Client: The target is the MTTase N-terminal domain of Bacillus subtilis threonylcarbamoyladenosine tRNA methylthiotransferase MtaB: ATVAFHTLGCKVNHYETEAIWQLFKEAGYERRDFEQTADVYVINTCTVTNTGDKKSRQVIRRAIRQNPDGVICVTGCYAQTSPAEIMAIPGVDIVVGTQDREKMLGYIDQYRE

The starting antibody Fv is: VH: QVQLVQSGAEVKKPGSSVKVSCKASGGTLRGLGISWVRQAPGQGLEWMGRINLLTGITNYAQKFQGRVTITADKSTSTAYMELSSLRSEDTAVYYCARGSDDYRRLSNLGGMAVWGQGTAVTVSS VL: DIQMTQSPSSLSASVGDRVTITCRASQSVEDYLSWYQQKPGKAPKLLIYAASRLHSGVPSRFSGSGSGTDFTLTITSLQPEDFATYYCQQGEKLPATFGQGTKVEIK

Here is the predicted structure of the unmutated complex.
């Protein structure tokens, strides 16, 4: 299976994205650039205080265009503090907070099954 | 070929609660949300809330916040909607609905392709 | 909440007519707009999703167009089974909201 990552926000979030990549790598995923077709798209976001964050929505729509059947997973600070608001964004399939990141692969497996 | 089968009609007194069930069969529930929509007699459709069956995350319309609770039981593929402090204006047909299995985009874009048959709830003294 | 306003509230038309129903959102909903058909005593049926995409099994005489705030459902050759009430619904922001409905009566 293939996975692509997009990180919104600061350099700390980029390090967190690489840690998440290691979980996928250990599970046998091949990494793709976000502009490529992938089975899973993981979007790591810094906290913003409102629903409808324009940048997050734009990134989600880009992923949908790359693979309409792909799984869109959002994680990061926004997912931890405001999971219901993130889940409300059109196109989001899975929301996983920073403390539950190890559950992400399990949710993806159930979703893709 | 997913089907949604709802519990039967109910007659309730003001101030009580109702819990409507919605059982999914004939397909997968993974990653698909169940929405609840009601329709008062002679009125249009009103979205109440939804639950993601995978993560358990819920979203509620503000109008119902504090009175509605949406839950799910993965082991039985059943979602529930409970509405408390019933009033006569809560008399309506209550539907559960979800997106299609054909494309994830349809599931995620709010198009509700599969609907239950509806549960009539009458609130009268 | 995003208000969805349909026009007209009702209409009468003959078999074979072209029927157009419009839906206006109080703010942009991009293309997160669905159309439903509902017959008395029945659950709604999805016709169109993503503003213009025809749901599986829906006759091709139904079509949707628009984006942003203004949307149109068109029935190009009205059939007797098309007597129903039609609803638009936005999914851009929660709560999902429906238009008030358009009742189509066949003469």
């Amino acid at each position: 299976a293939t996975v692509a990552f997009h990180t919104l926000g600061c350099k700390v979030n980029h390090y967190e994205t690489e840690a998440i990549w290691q979980l996928f790598k250990e599970a046998g995923y091949e990494r793709r650039d976000f502009e490529q077709t992938a089975d899973v798209y993981v979007i790591n976001t810094c906290t913003v205080t409102n629903t409808g964050d324009k940048k997050s929505r734009q990134v989600i729509r880009r992923a949908i265009r790359q693979n309409p059947d792909g799984v869109i997973c959002v994680t990061g600070c926004y997912a931890q503090t405001s999971p219901a608001e993130i889940m409300a964004i059109p196109g989001v399939d899975i929301v996983v907070g920073t403390q539950d990141r190890e559950k992400m692969l399990g949710y993806i497996d159930q979703y893709r099954e | 070929q997913v089907q949604l089968v709802q519990s039967g009609a109910e007659v309730k007194k003001p101030g009580s609660s109702v819990k409507v069930s919605c059982k999914a069969s004939g397909g997968t529930l993974r990653g698909l949300g169940i929405s609840w929509v009601r329709q008062a007699p002679g009125q249009g459709l009103e979205w109440m809330g939804r639950i993601n069956l995978l993560t358990g995350i819920t979203n509620y319309a503000q109008k119902f916040q504090g009175r509605v609770t949406i839950t799910a039981d993965k082991s039985t593929s059943t979602a529930y909607m409970e509405l408390s402090s019933l009033r006569s204006e809560d008399t309506a047909v209550y539907y559960c609905a979800r997106g299609s299995d054909d494309y994830r985009r349809l599931s995620n874009l709010g198009g509700m392709a599969v609907w239950g048959q509806g549960t009539a709830v009458t609130v009268s003294s | 909440d995003i208000q969805m306003t349909q026009s007209p509230s009702s209409l009468s038309a003959s078999v074979g007519d072209r029927v157009t129903i419009t839906c206006r959102a109080s703010q942009s909903v991009e293309d997160y707009l669905s159309w439903y058909q509902q017959k008395p005593g029945k659950a709604p049926k999805l016709l169109i999703y993503a503003a213009s995409r025809l749901h599986s099994g829906v006759p091709s005489r139904f079509s949707g167009s628009g984006s942003g705030t203004d949307f149109t459902l068109t029935i190009t050759s009205l059939q007797p089974e098309d007597f129903a009430t039609y609803y638009c619904q936005q999914g851009e922001k929660l709560p999902a909201t429906f238009g008030q409905g358009t009742k189509v009566e066949i003469k």

Consultant: Every structure and outcome here comes from computation, and none from measurement.

Client: Numbering each chain sequentially, is it gain, loss or no change from VH p.Arg105His/VL p.Tyr32Lys?

Consultant: A large predicted loss. VH Arg105, in CDR-H3, rests against target Ile64 and Pro68. VL Tyr32, in CDR-L1, touches target Pro90 and hydrogen-bonds to Arg61. Histidine has less reach, and lysine may repel that arginine, but the mutant has no reliable pose to show either effect.

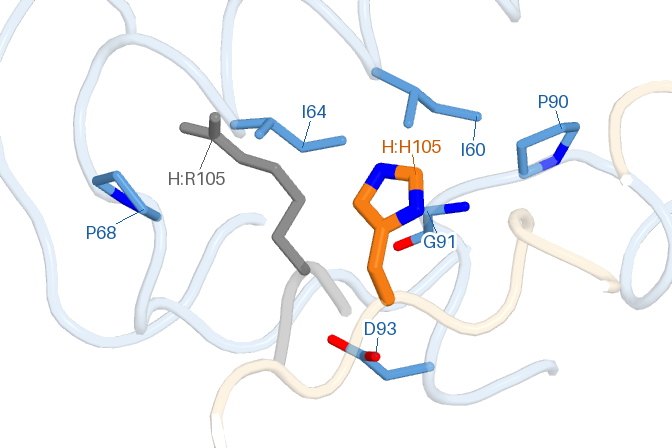
VH p.Arg105His overlaid on the parent pose, with the old side chain gray, the new one orange, and target residues including Ile64 and Pro68 blue. Throughout, dashed lines are the polar contacts of just the one model drawn; only those that persist from model to model count as bonds in the text.

Client: Does binding survive VH p.Asn52His/p.Ile57Asp intact?

Consultant: No, it is predicted to weaken sharply. In CDR-H2, VH Asn52 touches target Met87 and hydrogen-bonds to the Asp93 backbone, while VH Ile57 covers target Pro83, Ala84, Met87 and Val95. Burying aspartate on that nonpolar patch is probably costly, though the mutant's placement is uncertain and histidine may contribute.

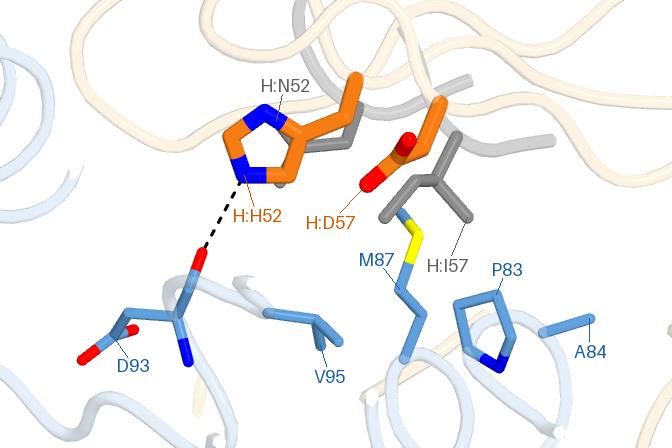
VH p.Asn52His/p.Ile57Asp with target Pro83, Ala84, Met87, Asp93 and Val95.

Client: Would VH p.Asn108Lys/VL p.Glu30Asp bind any differently from the parent sequence?

Consultant: Yes, far more weakly, by prediction. VH Asn108, in CDR-H3, hydrogen-bonds to target Asp93 and the Gly91 backbone. VL Glu30 forms a salt bridge with target Arg61, which the shorter aspartate might struggle to reach. The mutant gives no dependable structure, and neither change can be singled out.

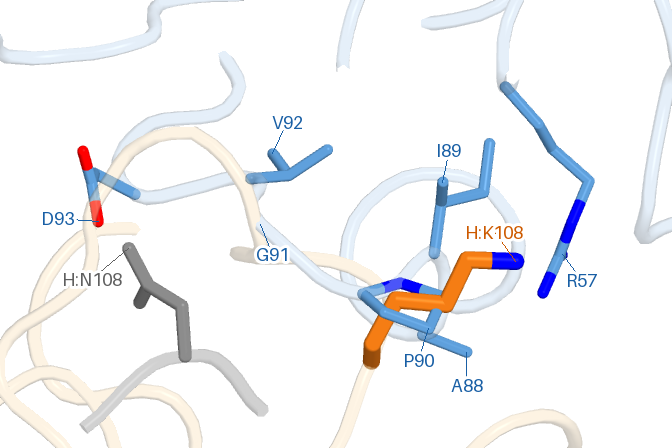
VH p.Asn108Lys overlaid on the parent pose, with target Pro90, Gly91 and Asp93.

Client: What happens to binding in the VH p.Gly31Lys/VL p.Tyr32Phe mutant?

Consultant: It likely stays put, so the parent sequence stands. VH position 31 only grazes target Tyr111 with either residue. VL Phe32 loses the hydrogen bond to target Arg61 but lies against both Arg61 and Pro90, suggesting that the ring matters more than its hydroxyl.

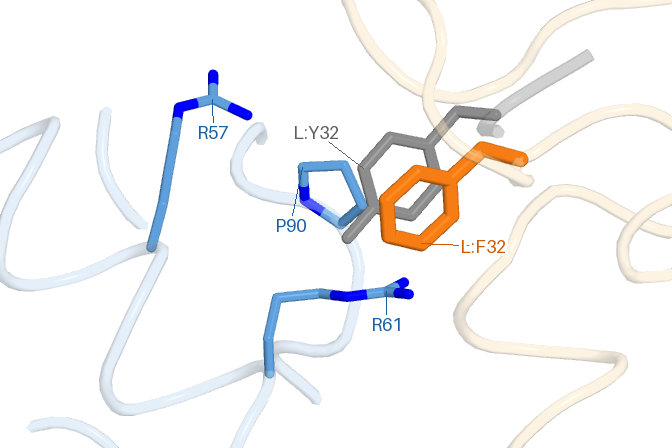
VL p.Tyr32Phe with target Arg57, Arg61 and Pro90.

Client: What's the binding outcome of VH p.Ile57Phe/VL p.Glu30Gln?

Consultant: A large predicted reduction, with no trustworthy pose. Phenylalanine is nonpolar but may be too bulky where VH Ile57 meets the target helix around Ala84. VL Gln30 also lacks the charge for a salt bridge with target Arg61. Either could be responsible.

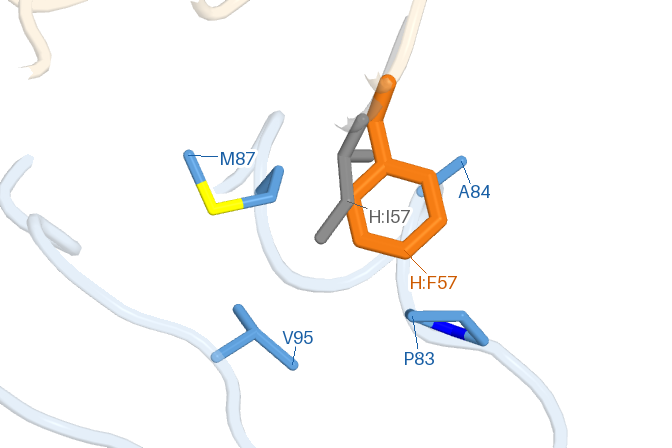
VH p.Ile57Phe with target Pro83, Ala84, Met87 and Val95.

Client: Label VH p.Asn52Leu/p.Leu54Tyr as gain, loss or neutral for binding.

Consultant: Loss, predicted to be severe. Leucine at VH 52 cannot supply asparagine's hydrogen bond to the target Asp93 backbone. VH Leu54 nestles among target Ile94, Gln110 and Tyr111, where tyrosine might be crowded. Both are inferences, since the mutant cannot be placed reliably.

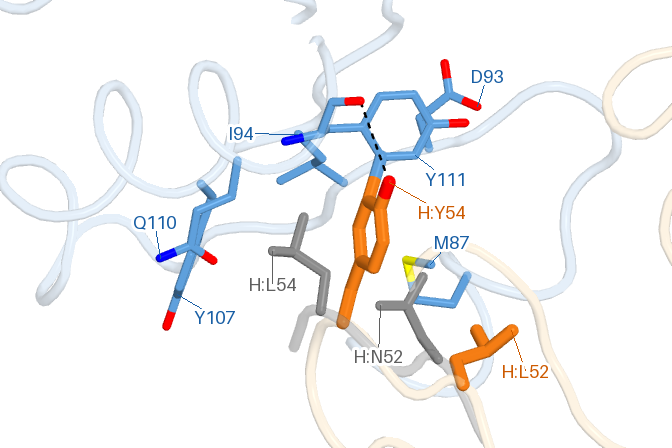
VH p.Asn52Leu/p.Leu54Tyr with target Met87, Asp93, Ile94, Gln110 and Tyr111.

Client: Gain, loss or no change from VH p.Arg30Thr/p.Arg105Tyr?

Consultant: A predicted loss. VH Arg30, in CDR-H1, touches target Glu113 and hydrogen-bonds to its backbone, perhaps beyond threonine's reach. Tyrosine replaces the flexible VH Arg105 beside target Ile64 and Pro68 with a rigid ring. The new contacts are too uncertain to describe.

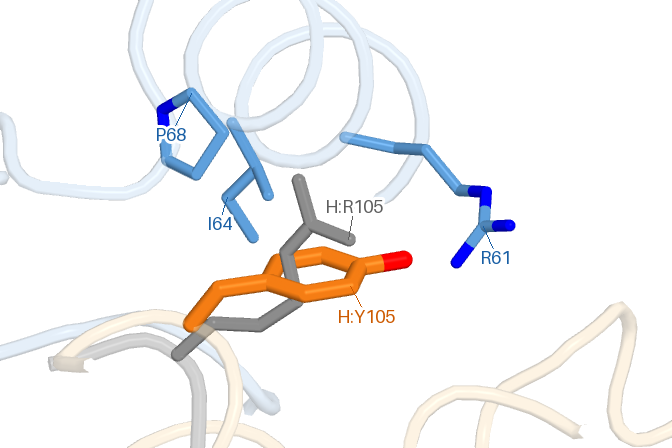
VH p.Arg105Tyr with target Arg61, Ile64 and Pro68.

Client: Does binding survive VH p.Gly31Ala/p.Arg105Tyr intact?

Consultant: No, it is expected to weaken. VH Ala31 has no consistent contact where glycine brushes target Tyr111. VH Tyr105 still touches target Ile64 and makes a backbone-to-backbone hydrogen bond with Pro68, so the contacts don't explain the drop. Its presence in both weakened mutants casts suspicion on the tyrosine without isolating it.

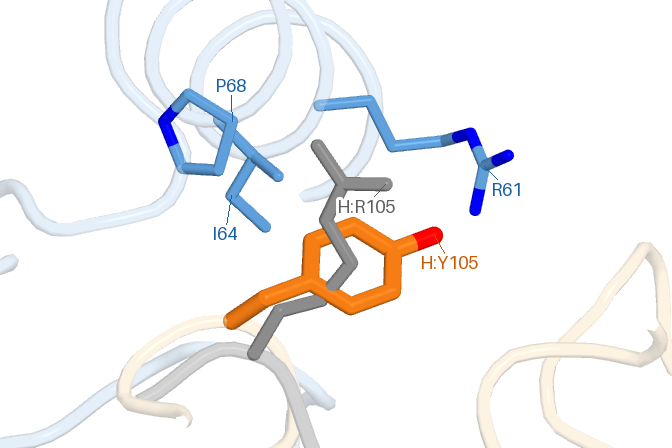
VH p.Arg105Tyr alongside target Arg61, Ile64 and Pro68.

Client: Would VH p.Thr55Leu/VL p.Glu92Tyr bind any differently from the parent sequence?

Consultant: Yes, more strongly in the prediction, and this becomes the parent sequence. In CDR-H2, VH Leu55 keeps threonine's contact with target Tyr107 and also reaches Ile94. In CDR-L3, VL Tyr92 trades a salt bridge with target Arg57 for packing and a hydrogen bond from its own backbone.

Elsewhere, VH Asn108 gains hydrogen bonds to the target backbone at Met87 and Ile89, VH Leu109 meets target Ala88, and VH Asn52 loses its bond to target Asp93. Broader packing may explain the gain, but the credit belongs to the pair.

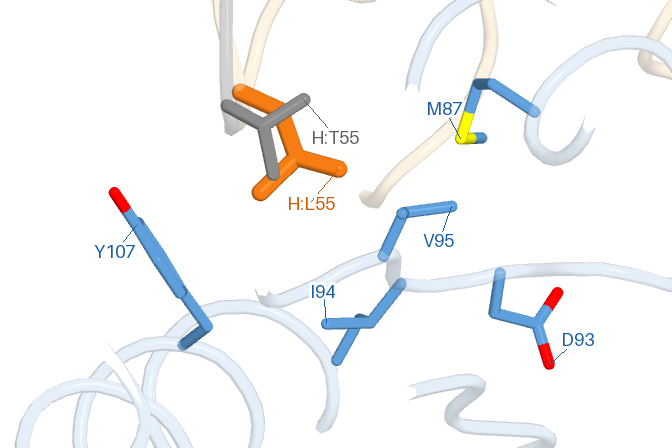
VH p.Thr55Leu with target Ile94, Val95 and Tyr107.

Client: What happens to binding in the VL p.Tyr92Asp mutant?

Consultant: It likely holds steady, and tyrosine stays. VL Asp92 replaces the tyrosine's contacts with a salt bridge to target Arg57, while VL Lys93 brings a positive charge near that arginine. These effects may offset one another.

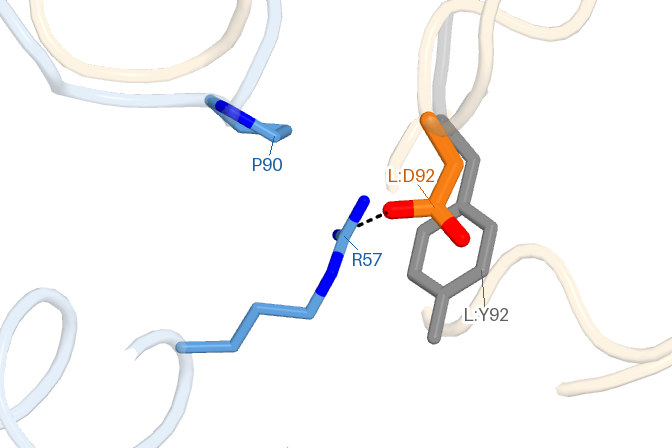
VL p.Tyr92Asp with target Arg57 and Pro90.

Client: What's the binding outcome of VH p.Leu54Tyr/VL p.Tyr32Thr?

Consultant: A steep computed reduction, leaving the pose unresolved. VH Leu54 now sits against target Tyr107, Gln110 and Tyr111, and tyrosine may again fit that helix poorly. Threonine at VL 32 also removes the ring beside target Pro90 and Arg61, so the cause is ambiguous.

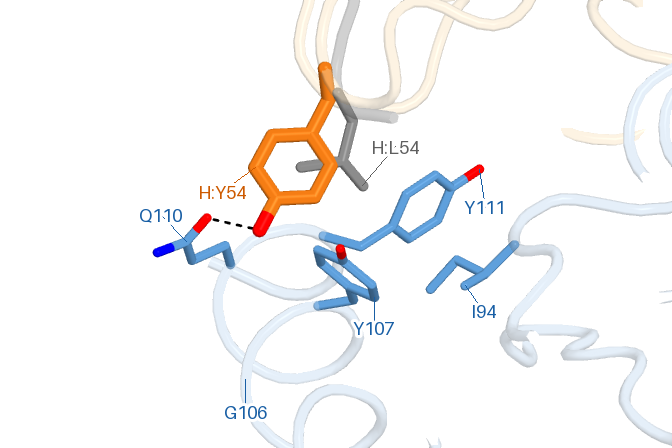
VH p.Leu54Tyr with target Ile94, Tyr107, Gln110 and Tyr111.

Client: Label VH p.Asn59Arg/VL p.Tyr32Arg as gain, loss or neutral.

Consultant: A heavy predicted loss. VH Asn59 hydrogen-bonds to the target Ala84 backbone, a spacing that may not suit the much longer arginine. VL Arg32 would replace a ring with positive charge near target Arg61. No credible pose is available to check either idea.

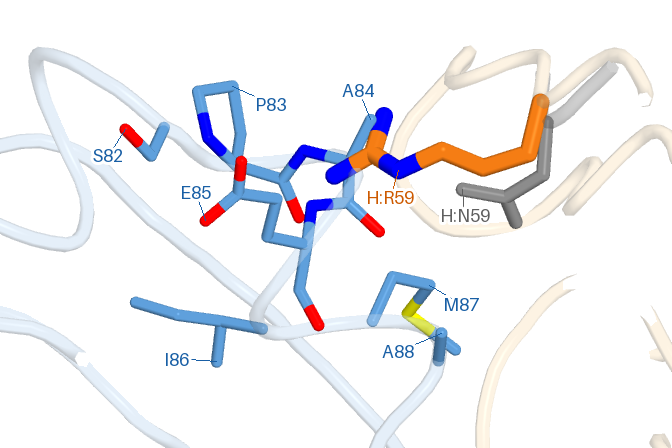
VH p.Asn59Arg overlaid on the parent pose, with target Ala84, Glu85 and Ala88.

Client: Gain, loss or no change from VH p.Leu55Gln?

Consultant: A large predicted gain, carried forward into the parent sequence. Glutamine preserves leucine's packing against target Ile94 and Tyr107 and adds a hydrogen bond to the backbone of Val95, in a strand. Its methylenes apparently serve the nonpolar surface while its amide satisfies an available backbone group. VH Leu54, Arg105 and Asn108 also gain contact with target Ile94, Ile64 and Pro90, respectively.

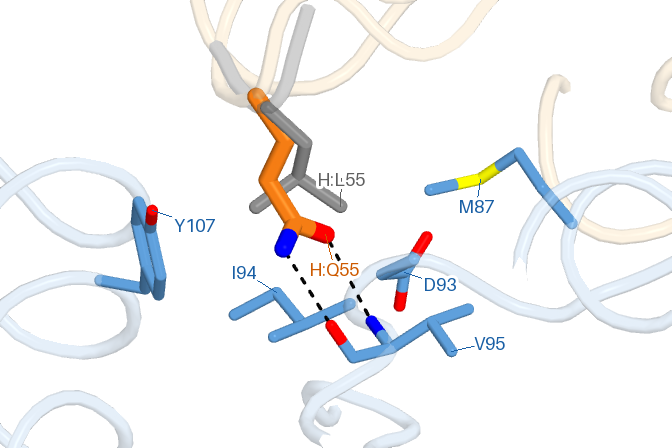
VH p.Leu55Gln with target Ile94, Val95 and Tyr107.

Client: Does binding survive VH p.Gln55Thr/VL p.Tyr92Asp intact?

Consultant: No, modelled binding weakens greatly. VH Thr55 retains target Tyr107 but loses Ile94 and the Val95 hydrogen bond, and VH Asn108 loses its bond to target Gly91. VL Asp92 keeps the backbone bond to target Arg57 and swaps packing for a salt bridge, again with VL Lys93 close by. VH Arg50 gains a bond to the target Met87 backbone. Since VL p.Tyr92Asp alone is neutral in the previous parent sequence, losing glutamine is the likelier cause.

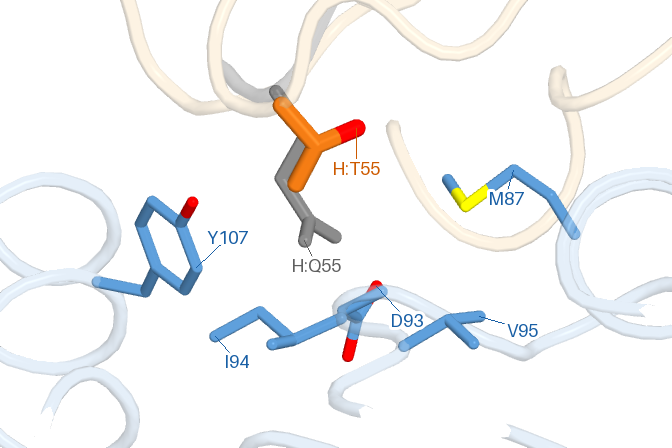
VH p.Gln55Thr with target Ile94, Val95 and Tyr107.

Client: Would VH p.Ile57Lys/VL p.Leu94Met bind any differently from the parent sequence?

Consultant: Yes, much more weakly, the prediction says, and without a settled pose. Lysine would put charge where VH Ile57 covers target Pro83, Ala84 and Met87, plausibly as unwelcome as aspartate. VL Leu94 touches target Ala88, and methionine could disturb that fit too.

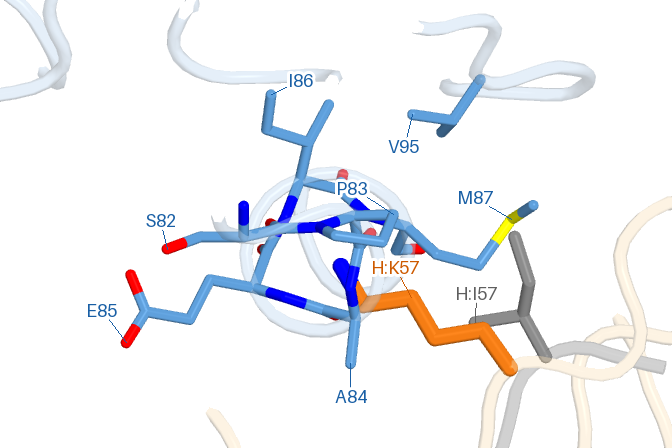
VH p.Ile57Lys overlaid on the parent pose, with target Pro83, Ala84 and Met87.

Client: What happens to binding in the VH p.Asn52Asp/p.Asn108Lys mutant?

Consultant: It likely goes up, and both changes join the parent sequence. VH Asp52 touches target Met87 as asparagine does. VH Asn108 hydrogen-bonds to the target backbone at Met87, Ile89, Gly91 and Val92. Lysine instead forms a salt bridge with target Asp93, lies against Ile64 and Gly91, and bonds to the Gly70 and Gly91 backbones. Nearby, VH Arg104 meets target Asp69 and VH Leu109 meets target Arg61, while VH Arg105 loses its packing with target Ile64 and its bonds to Pro68 and Gly91.

The salt bridge is a plausible contributor. Yet the same lysine fares badly alongside VL p.Glu30Asp in the starting design, so any benefit may depend on the surrounding sequence.

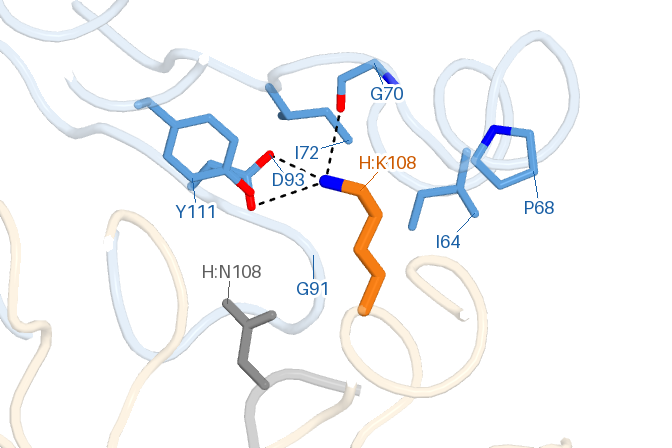
VH p.Asn108Lys, with the previous binder overlaid on the new pose, beside target Ile64, Gly70, Gly91 and Asp93.

Client: What's the binding outcome of VH p.Leu109Met?

Consultant: No meaningful shift is predicted, so leucine remains. Both side chains lean on target Arg61 from CDR-H3, and their similar size and nonpolar character seem to serve equally well.

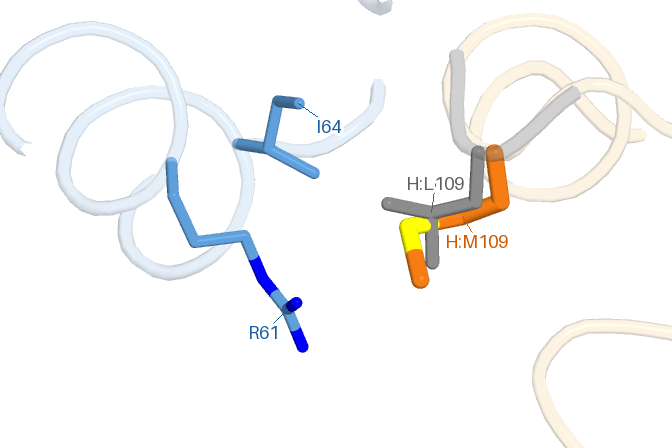
VH p.Leu109Met with target Arg61 and Ile64.

Client: Which design comes out best overall?

Consultant: The one carrying VH p.Asn52Asp/p.Thr55Gln/p.Asn108Lys and VL p.Glu92Tyr. Its interface is confidently modelled, and its predicted binding is far better than at the start: VH: QVQLVQSGAEVKKPGSSVKVSCKASGGTLRGLGISWVRQAPGQGLEWMGRIDLLQGITNYAQKFQGRVTITADKSTSTAYMELSSLRSEDTAVYYCARGSDDYRRLSKLGGMAVWGQGTAVTVSS VL: DIQMTQSPSSLSASVGDRVTITCRASQSVEDYLSWYQQKPGKAPKLLIYAASRLHSGVPSRFSGSGSGTDFTLTITSLQPEDFATYYCQQGYKLPATFGQGTKVEIK

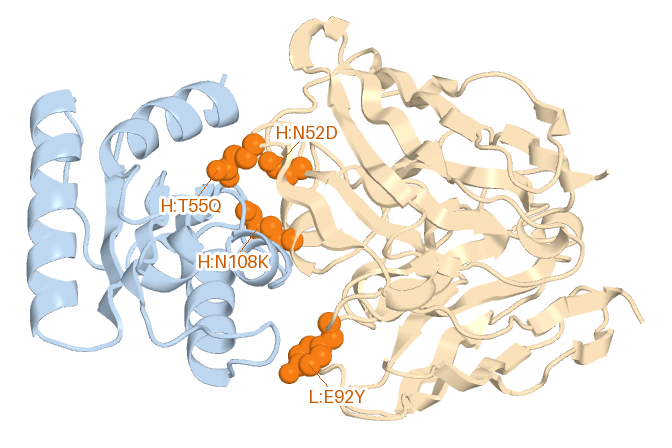
The whole final complex, with the target pale blue, the binder pale orange and side chains that differ from the start as orange spheres.

Client: What does this target want from a binder?

Consultant: The predictions favor nonpolar packing combined with hydrogen bonds to the target backbone. The clearest case is glutamine at VH 55, which touches target Ile94 and Tyr107 while bonding to Val95. Around it, they favor keeping aliphatic VH Leu54 and Ile57 against the target helices, and the short amide of VH Asn59 at target Ala84.

In CDR-H3, they favor long, positive side chains near target Asp93: VH Arg104, and VH Lys108 when accompanied by VH Asp52. VH Arg105 stays beside target Pro68, and an aromatic ring at VL 32 covers target Pro90. There is latitude at VL 92, for tyrosine or aspartate, and at VH 109, for leucine or methionine.

They lean against charge or a large ring at VH 57, tyrosine at VH 54, rings at VH 105, arginine at VH 59, histidine or leucine at VH 52, replacing VL Glu30, and removing the ring at VL 32. Those cautions all come from paired changes, so each is less certain than the preference for VH Gln55.